Shaping a minibinder against a bacterial PIN domain

The target is a bacterial PIN domain-containing protein.

Target sequence: MKLVLDTNVLIAAFIAKGMCSKVVEHCLIVHSPITSDFILNELHEKLTVKFKYSLEDAGEVINLLRSRMQVVIPIPLNAPVCRDSDDDMILATAIAGEAVCIITGDKDLLILKMFESIQIIDPKEFAASEEMLK

Starting binder sequence: SNEEQKQFLKYLIFLIEQDDDDTEATKKLSEKVNEKKEKPPEEVSIELLEEVANILKRLIEEKGGFYDDAYEFAKKIIEEKKNQ

Here is the predicted structure of the unmutated complex.
């Protein structure tokens, strides 16, 4: 299925290397991950500024994700939905890619549960629904 | 290892900065992170790591699964230190 991996899930996958790493790998193999330059630029910024990746190392992560995901141009929402406009861009990415699911750790997105038939689910709940937890 | 602990600290700082909801648990996590910064030891004590792990477990219950990976990361470091 088409799905969006939020920036915070991607960060957890590369930094903490726990469940989010397994979820991202599973989605790359079994599903059709959707992303946007908004998400990829945010990831690049966090990796370089917060996690002190070199530009080369952060670039390698971004290039890997570009090669494995469909990059779409977000379709702006008709009106603000979330407290944080950056979260609205995650919703906009999912709409543009016709995603059926958003995987996120962000409470402000998770509280929506569903947006225009797009399911919003945390990584652990998603892994359980995919029978990855045993 | 020192590199795993440095990565874990950076990840906790990221989670705190990203979380706008100032609950009791997030404030306690921030206090423990700042305590580590003020004590420049090469290695974090097991006691501090266990305190952080307990806070993270509470955050999983309050805010959902994004803190799961941080909790598992803390448990991994604690287990490694206990086996040294």
């Amino acid at each position: 299925m088409k799905l969006v991996l939020d920036t915070n899930v991607l960060i957890a996958a590369f930094i903490a290397k726990g469940m989010c790493s397994k979820v991202v790998e599973h989605c790359l193999i079994v599903h059709s991950p959707i992303t946007s330059d908004f998400i990829l630029n945010e990831l690049h910024e966090k990796l370089t500024v917060k996690f002190k990746y070199s530009l080369e190392d952060a670039g390698e992560v971004i290039n890997l994700l570009r090669s494995r995901m469909q990059v779409v141009i977000p379709i702006p929402l008709n009106a603000p939905v979330c407290r944080d406009s950056d979260d609205d861009m995650i919703l906009a990415t999912a709409i543009a890619g016709e995603a059926v699911c958003i995987i996120t750790g962000d409470k402000d997105l998770l509280i929506l549960k569903m947006f225009e038939s797009i399911q919003i689910i945390d990584p652990k709940e998603f892994a359980a629904s995919e029978e990855m937890l045993k | 290892s020192n590199e795993e602990q440095k990565q874990f600290l950076k990840y906790l700082i990221f989670l705190i900065e990203q979380d706008d909801d100032d609950t009791e648990a997030t404030k306690k996590l921030s206090e423990k992170v700042n305590e580590k910064k003020e004590k420049p030891p090469e290695e974090v004590s097991i006691e501090l790591l266990e305190e952080v792990a307990n806070i993270l477990k509470r955050l999983i219950e309050e805010k959902g699964g994004f803190y799961d990976d941080a909790y598992e990361f803390a448990k991994k470091i604690i287990e490694e230190k206990k086996n040294q």

The structures and binding effects described here are computed estimates, and none has been measured.

Does N54D, in the binder's third helix, damage predicted binding? It doesn't; binding improves. The starting design has no reliable placement on the target, and the new Asp54 makes no lasting contact with it, so the contacts do not explain the gain. This variant becomes the baseline, the design on which further substitutions are made.

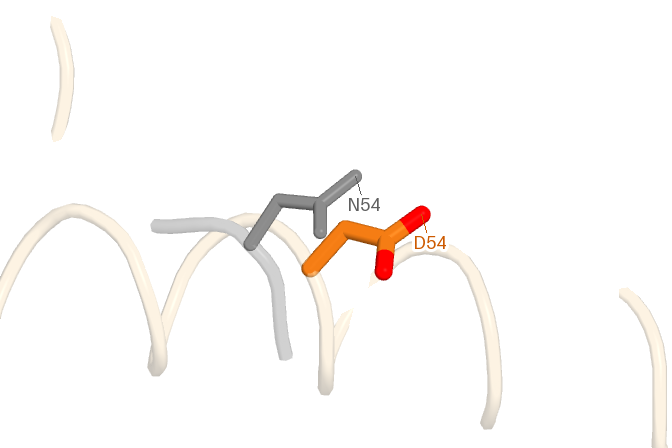
N54D, with no target residue near enough to draw; close-ups show old side chains in gray, new ones in orange and target residues in blue. The close-ups each come from a single predicted structure, whose polar contacts are dashed; the description keeps to bonds found in a majority of the models.

Would you call E17K, in the first helix, a gain or a loss for predicted binding? Seemingly a large loss. The binder's Glu17 forms a salt bridge with target Lys50, while the variant has no dependable pose. Reversing the charge probably turns attraction into repulsion, and Glu17 stays.

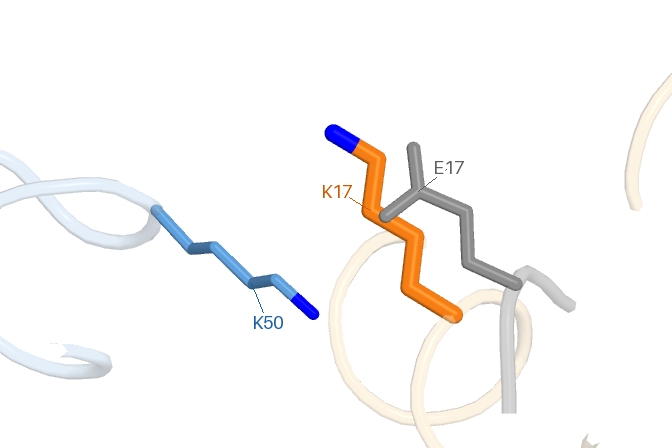
E17K beside target Lys50.

Is predicted binding gained or reduced with F14Y, also in the first helix? Gained, by a wide margin. Both rings rest against target Ile11, Lys46 and Phe51, and binder Phe66 now meets target Gly105. Tyrosine's hydroxyl may suit a site that mixes oily and charged neighbors, though the contacts show no new hydrogen bond to account for so large a change. Tyr14 joins the baseline.

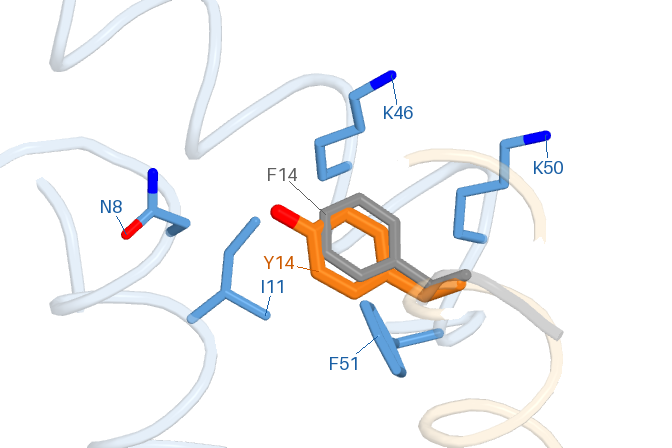
F14Y with target Asn8, Ile11, Lys46, Lys50 and Phe51.

What is your verdict on Q7E, early in the same helix: tighter, looser or the same predicted binding? Much looser. The binder's Gln7 grazes target Ile15, Phe51 and Tyr53, whereas glutamate settles against Ile15 alone. A negative charge is probably costly among these largely nonpolar side chains, and the baseline keeps Gln7.

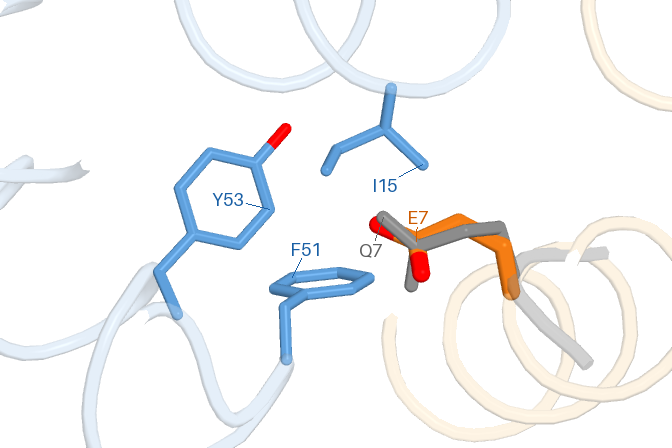
Q7E with target Ile15, Phe51 and Tyr53.

Do F66N and D69L, together in the fourth helix, damage predicted binding? They do, severely, and are dropped. In the baseline, Phe66 lies against target Gly105, while Asp69 sits against target Gly18, Met19 and Cys20 and hydrogen bonds to the backbone of the latter two. The variant cannot be placed reliably. Leucine's side chain cannot make those bonds and asparagine offers less nonpolar surface, so either could be responsible.

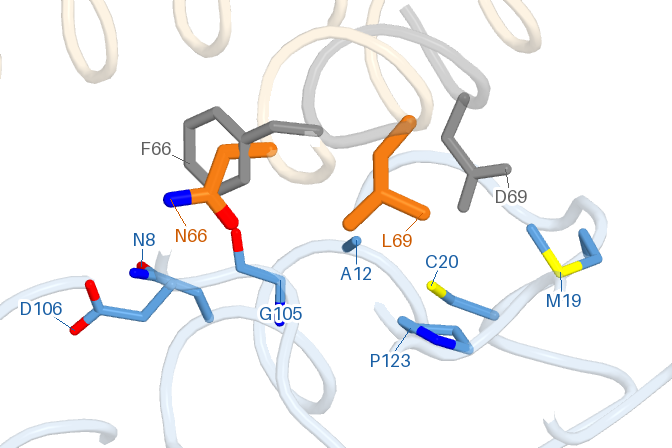
F66N and D69L with target residues including Met19, Cys20 and Gly105.

Is the combination of K10Y, F66L and D69E a gain or a loss? Seemingly a gain in predicted binding, and all three enter the baseline. In the first helix, Tyr10 keeps lysine's contact with target Phe51 and adds Lys52. Leu66 reaches target Asn8 as well as Gly105. Glu69 preserves the backbone bonds to target Met19 and Cys20 while trading Gly18 for Ala12. Elsewhere, binder Gln7 now rests on target Phe51 and hydrogen bonds to its backbone, and binder Phe73 meets target Ile15. Both helices appear better seated, but the credit cannot be divided.

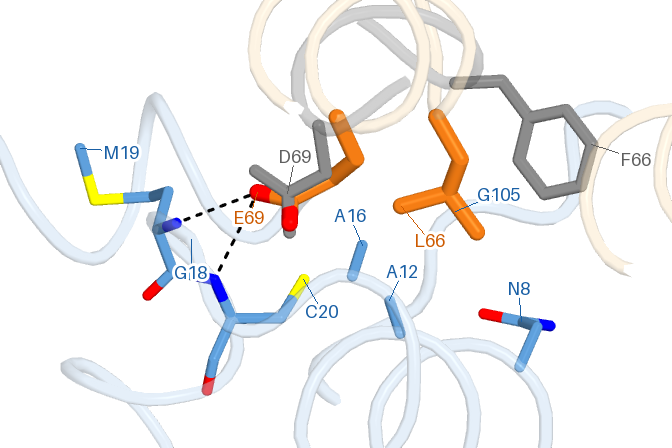
D69E and F66L with target residues including Asn8, Ala12, Met19, Cys20 and Gly105.

Is predicted binding gained or reduced with Q7I and Y11R? Sharply reduced, so the baseline stands. The binder's Tyr11, in the first helix, covers a hydrophobic patch of target Ile11, Ala12, Ile15, Ala16 and Phe51, with Gln7 holding Phe51 alongside. No convincing pose survives the substitutions. Burying arginine's charge there is a plausible cause, although isoleucine also gives up the side-chain hydrogen bond of Gln7.

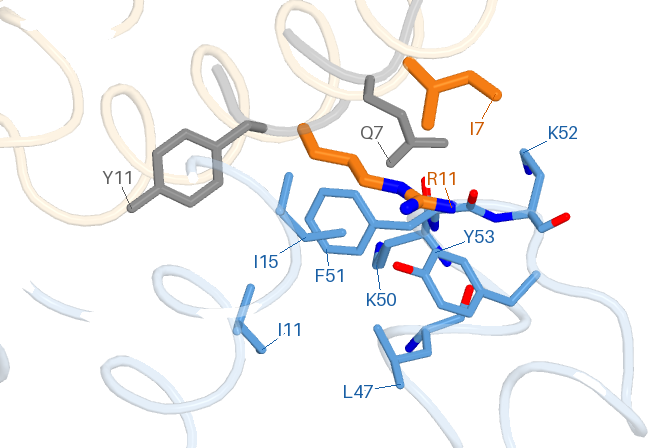
Q7I and Y11R, overlaid on the earlier design's pose, with target residues including Ile11, Ile15 and Phe51.

Does Q7M make predicted binding tighter, looser or the same? About the same. Methionine loses the hydrogen bond to the backbone of target Phe51 but lies against both Phe51 and Ile15. Extra nonpolar contact may compensate, which suggests that this site accepts a flexible, uncharged side chain with or without the bond. Gln7 remains.

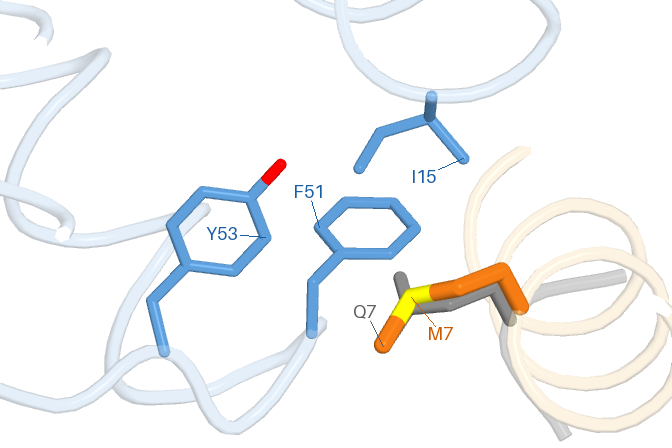
Q7M with target Ile15, Phe51 and Tyr53.

Do Y10R, D20E and E69D damage predicted binding? They do; binding suffers, and none is kept. Arg10 touches target Phe51 and Lys52 as tyrosine does, and Glu20, in a binder loop, loses a faint contact with target Arg83. Asp69 retains the backbone bonds but shifts from target Ala12 back to Gly18. The loss comes despite a new salt bridge from binder Asp21 to target Lys107 and a backbone hydrogen bond from binder Gly65 to target Asp122. The contacts single out no cause.

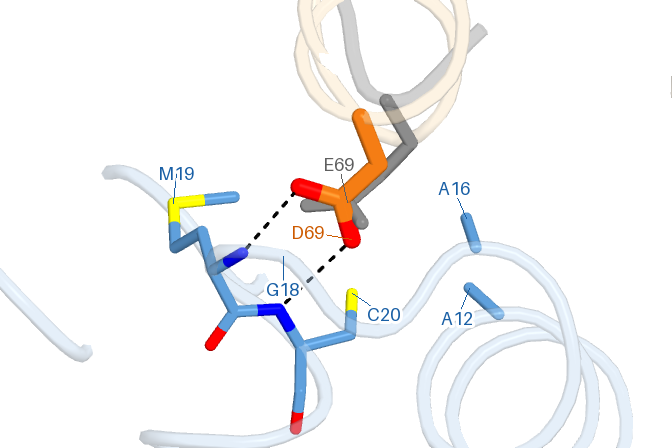
E69D with target Ala12, Ala16, Gly18, Met19 and Cys20.

Would you expect a gain or a loss from E69R? Seemingly a large loss in predicted binding, with no trustworthy pose left. The binder's Glu69 nestles against target Ala12 and bonds to the backbone of Met19 and Cys20. A carboxylate can accept hydrogen bonds from backbone NH groups, whereas arginine's bulky, positive side chain is a donor and probably cannot fill that role. Glu69 stays.

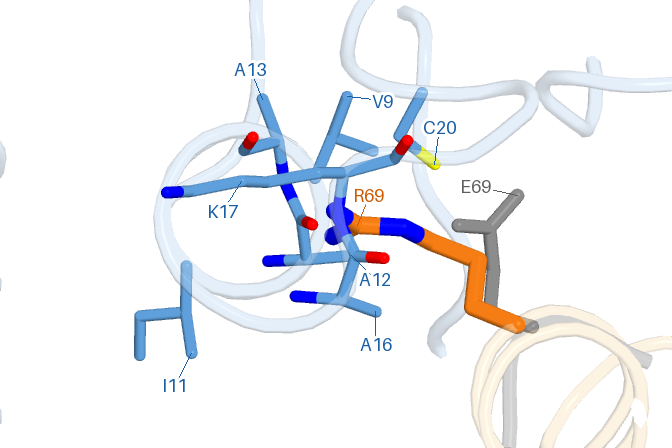
E69R, overlaid on the earlier design's pose, with target residues including Ala12, Ala16 and Cys20.

Is predicted binding gained or reduced with Q18E and K76R? Gained, and both are carried forward. In the first helix, Gln18 only brushes target Lys46, while Glu18 forms a salt bridge with it. In the fourth, Lys76 skims target Ala16 and Lys17, while Arg76 hydrogen bonds to the backbone of Ala16. Each turns a glancing contact into a specific polar one, so either or both may contribute.

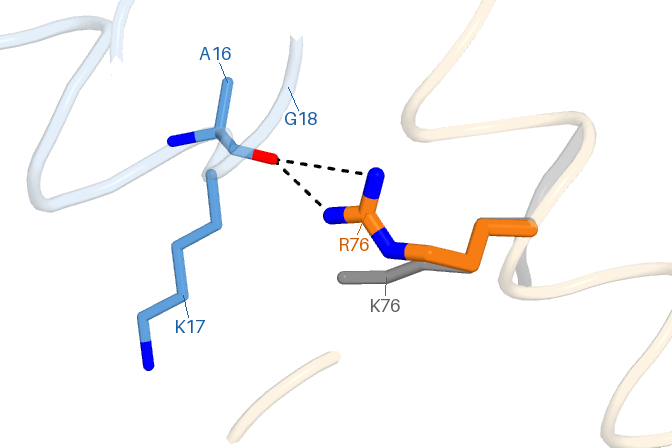
K76R with target Ala16, Lys17 and Gly18.

What is your verdict on I16V: tighter, looser or the same? About the same predicted binding. This binder position lies in the first helix, but neither isoleucine nor valine keeps any contact with the target. Removing a single carbon here seems to matter little, and the baseline is unchanged.

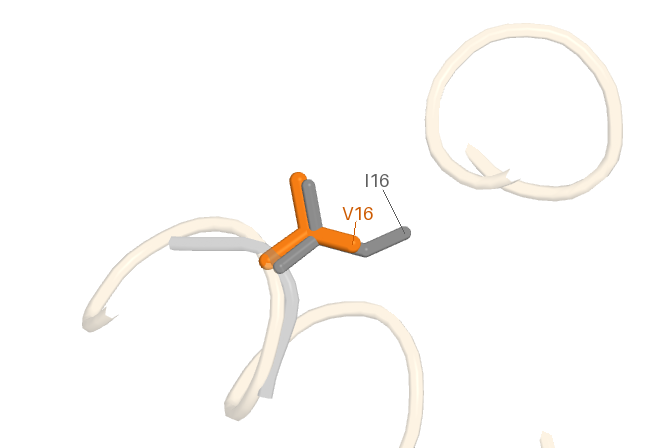
I16V, with no target residue near enough to draw.

Do Q7H, Y14F and K63P damage predicted binding? They do, badly, and are set aside. His7 loses the hydrogen bond to target Phe51 and only grazes that area. Phe14 keeps target Ile11 and Phe51 and adds Asn8, but undoes an earlier large gain. In the third helix, Lys63 has a backbone hydrogen bond to target Lys107, despite their like charges; proline loses it, just brushes Lys107 and Leu110, and may distort the helix. Binder Asp19, Asp21 and Glu62 all gain salt bridges to target Lys107, so added charge pairs do not guarantee a better design.

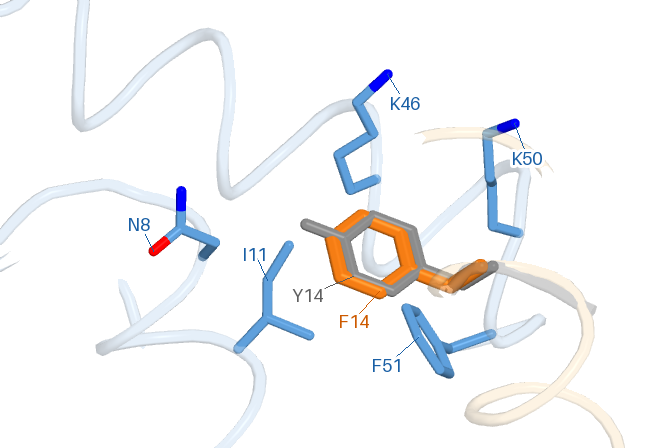
Y14F with target Asn8, Ile11, Lys46, Lys50 and Phe51.

Is L66Y a gain or a loss for predicted binding? Seemingly a loss, so Leu66 stays. Leucine fits against target Asn8 and Gly105, but tyrosine hardly reaches Gly105, and binder Gln7 no longer rests on target Phe51. The longer, polar-tipped ring may fit this spot poorly and shift the binder enough to disturb the first helix.

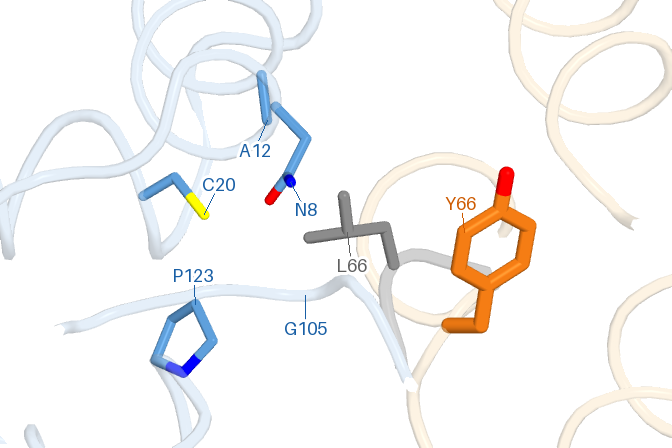
L66Y with target residues including Asn8 and Gly105.

Is predicted binding gained or reduced with L66T and E69V? Reduced, and neither is adopted. Thr66 makes only a faint contact with target Gly105, and Val69 keeps target Ala12 but loses Met19 and Cys20 along with their backbone bonds. Binder Tyr14 picks up target Lys46, and binder Asp20 is no longer close to the like charge of target Asp108, but these changes apparently cannot offset the fourth helix's lost contacts.

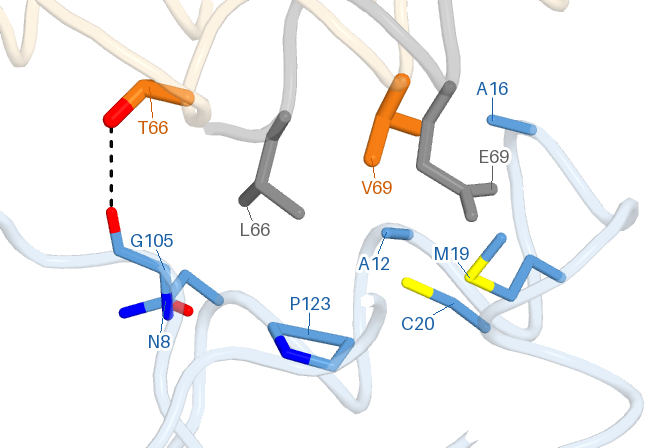
L66T and E69V with target residues including Asn8, Ala12, Met19, Cys20 and Gly105.

Do Y14K and L66A give tighter, looser or the same predicted binding? Far looser, with no reliable placement, so the baseline holds. Lysine replaces the binder ring that covers target Ile11 and Phe51 and brings positive charge near the target's lysines. Alanine is probably too short to span target Asn8 and Gly105 as leucine does. Both helices are altered, and their shares of the loss are unknown.

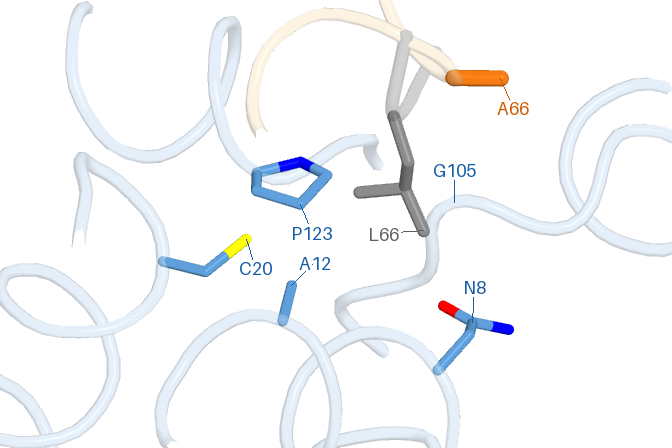
L66A, overlaid on the earlier design's pose, with target residues including Asn8 and Gly105.

Do Y14P, L66I and F73Y damage predicted binding? They do, heavily; the pose becomes uncertain and the variant is discarded. Proline removes the ring facing target Ile11 and Phe51 and may kink the first helix. Isoleucine branches closer to the backbone than the leucine facing target Asn8 and Gly105, and Tyr73 adds a hydroxyl where phenylalanine meets nonpolar target Ile15 and Ala16. Proline is a natural suspect, but it is not tested alone.

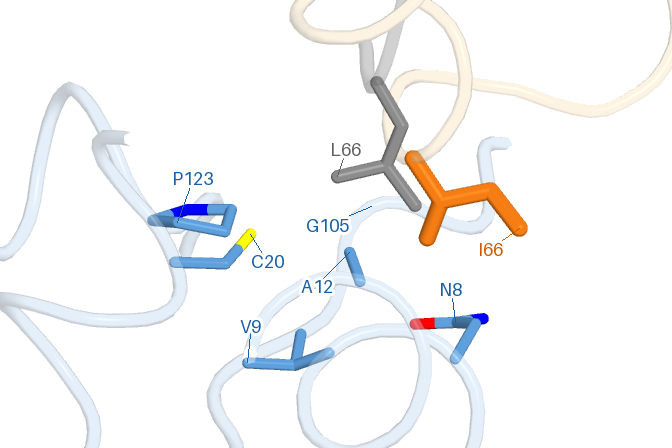
L66I with target residues including Asn8 and Gly105.

Would you call Y11F a gain or a loss? Seemingly neither; predicted binding is about even. Phenylalanine covers the same target Ile11, Ala12, Ile15, Ala16 and Phe51, while binder Tyr14 adds target Lys46 and binder Leu66 adds target Ala12. The ring appears to do the work here, with little need for the hydroxyl. The baseline retains Tyr11.

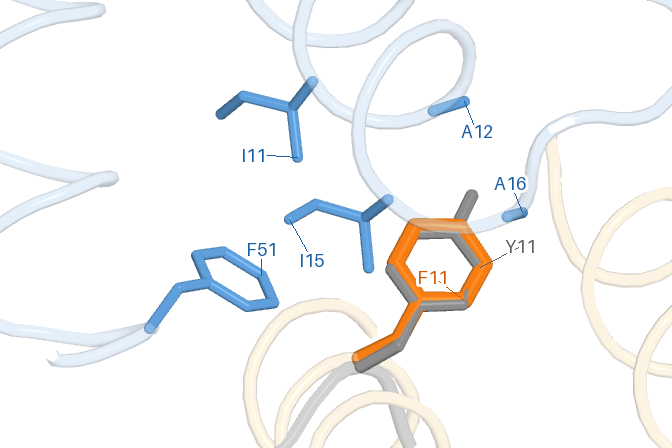
Y11F with target Ile11, Ala12, Ile15, Ala16 and Phe51.

Is predicted binding gained or reduced with D20K? Neither; it is essentially unchanged, and Asp20 stays. In the binder's loop, aspartate sits near the like charge of target Asp108. Lysine instead lies against target Arg83 and Asp84 and forms a salt bridge with Asp84, while binder Asp21 pairs with Arg83. Such pairs may be worth little on a flexible loop, where water competes for the charges.

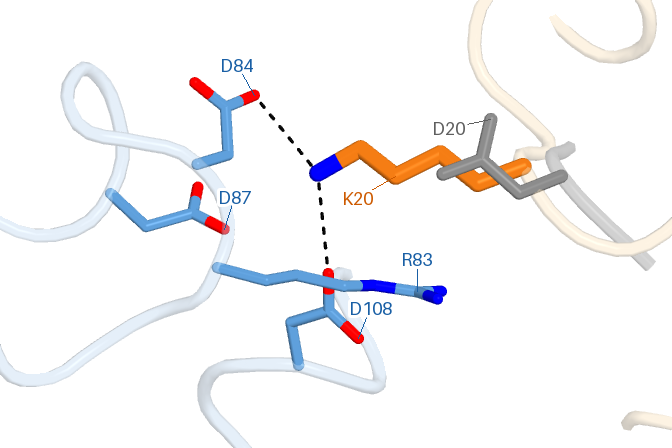
D20K with target Arg83, Asp84, Asp87 and Asp108.

The best design overall carries K10Y, F14Y, Q18E, N54D, F66L, D69E and K76R. It is predicted to bind far better than the start, with a confidently modelled interface.

Final binder sequence: SNEEQKQFLYYLIYLIEEDDDDTEATKKLSEKVNEKKEKPPEEVSIELLEEVADILKRLIEEKGGLYDEAYEFAKRIIEEKKNQ

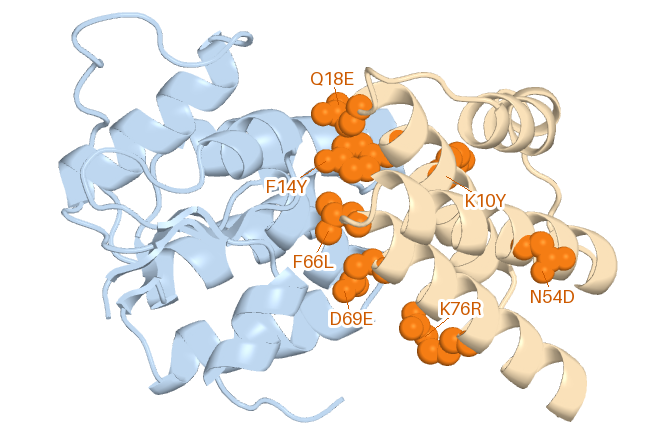
The final complex, with the target in pale blue, the binder in pale orange and side chains that differ from the start as orange spheres.

The predictions favor a binder whose first helix lays aromatic rings over the target's hydrophobic patch at Ile11, Ile15 and Phe51. Binder position 11 takes tyrosine or phenylalanine, position 14 clearly prefers tyrosine, and Tyr10 extends the cover to target Lys52. Position 7 suits uncharged glutamine or methionine. Beside the patch, binder Glu17 and Glu18 supply negative partners for target Lys50 and Lys46.

On the fourth helix, the predictions favor leucine at 66 against target Asn8 and Gly105, and an acidic side chain at 69 for the backbone of target Met19 and Cys20. Binder Phe73 covers target Ile15 and Ala16, and Arg76 bonds to the Ala16 backbone, though neither is tested alone. The same predictions argue against glutamate at binder position 7, lysine at 17, arginine at 69 and tyrosine at 66 and, less directly, against charges or proline in place of the central rings. Extra salt bridges from the binder's loop bring no evident benefit.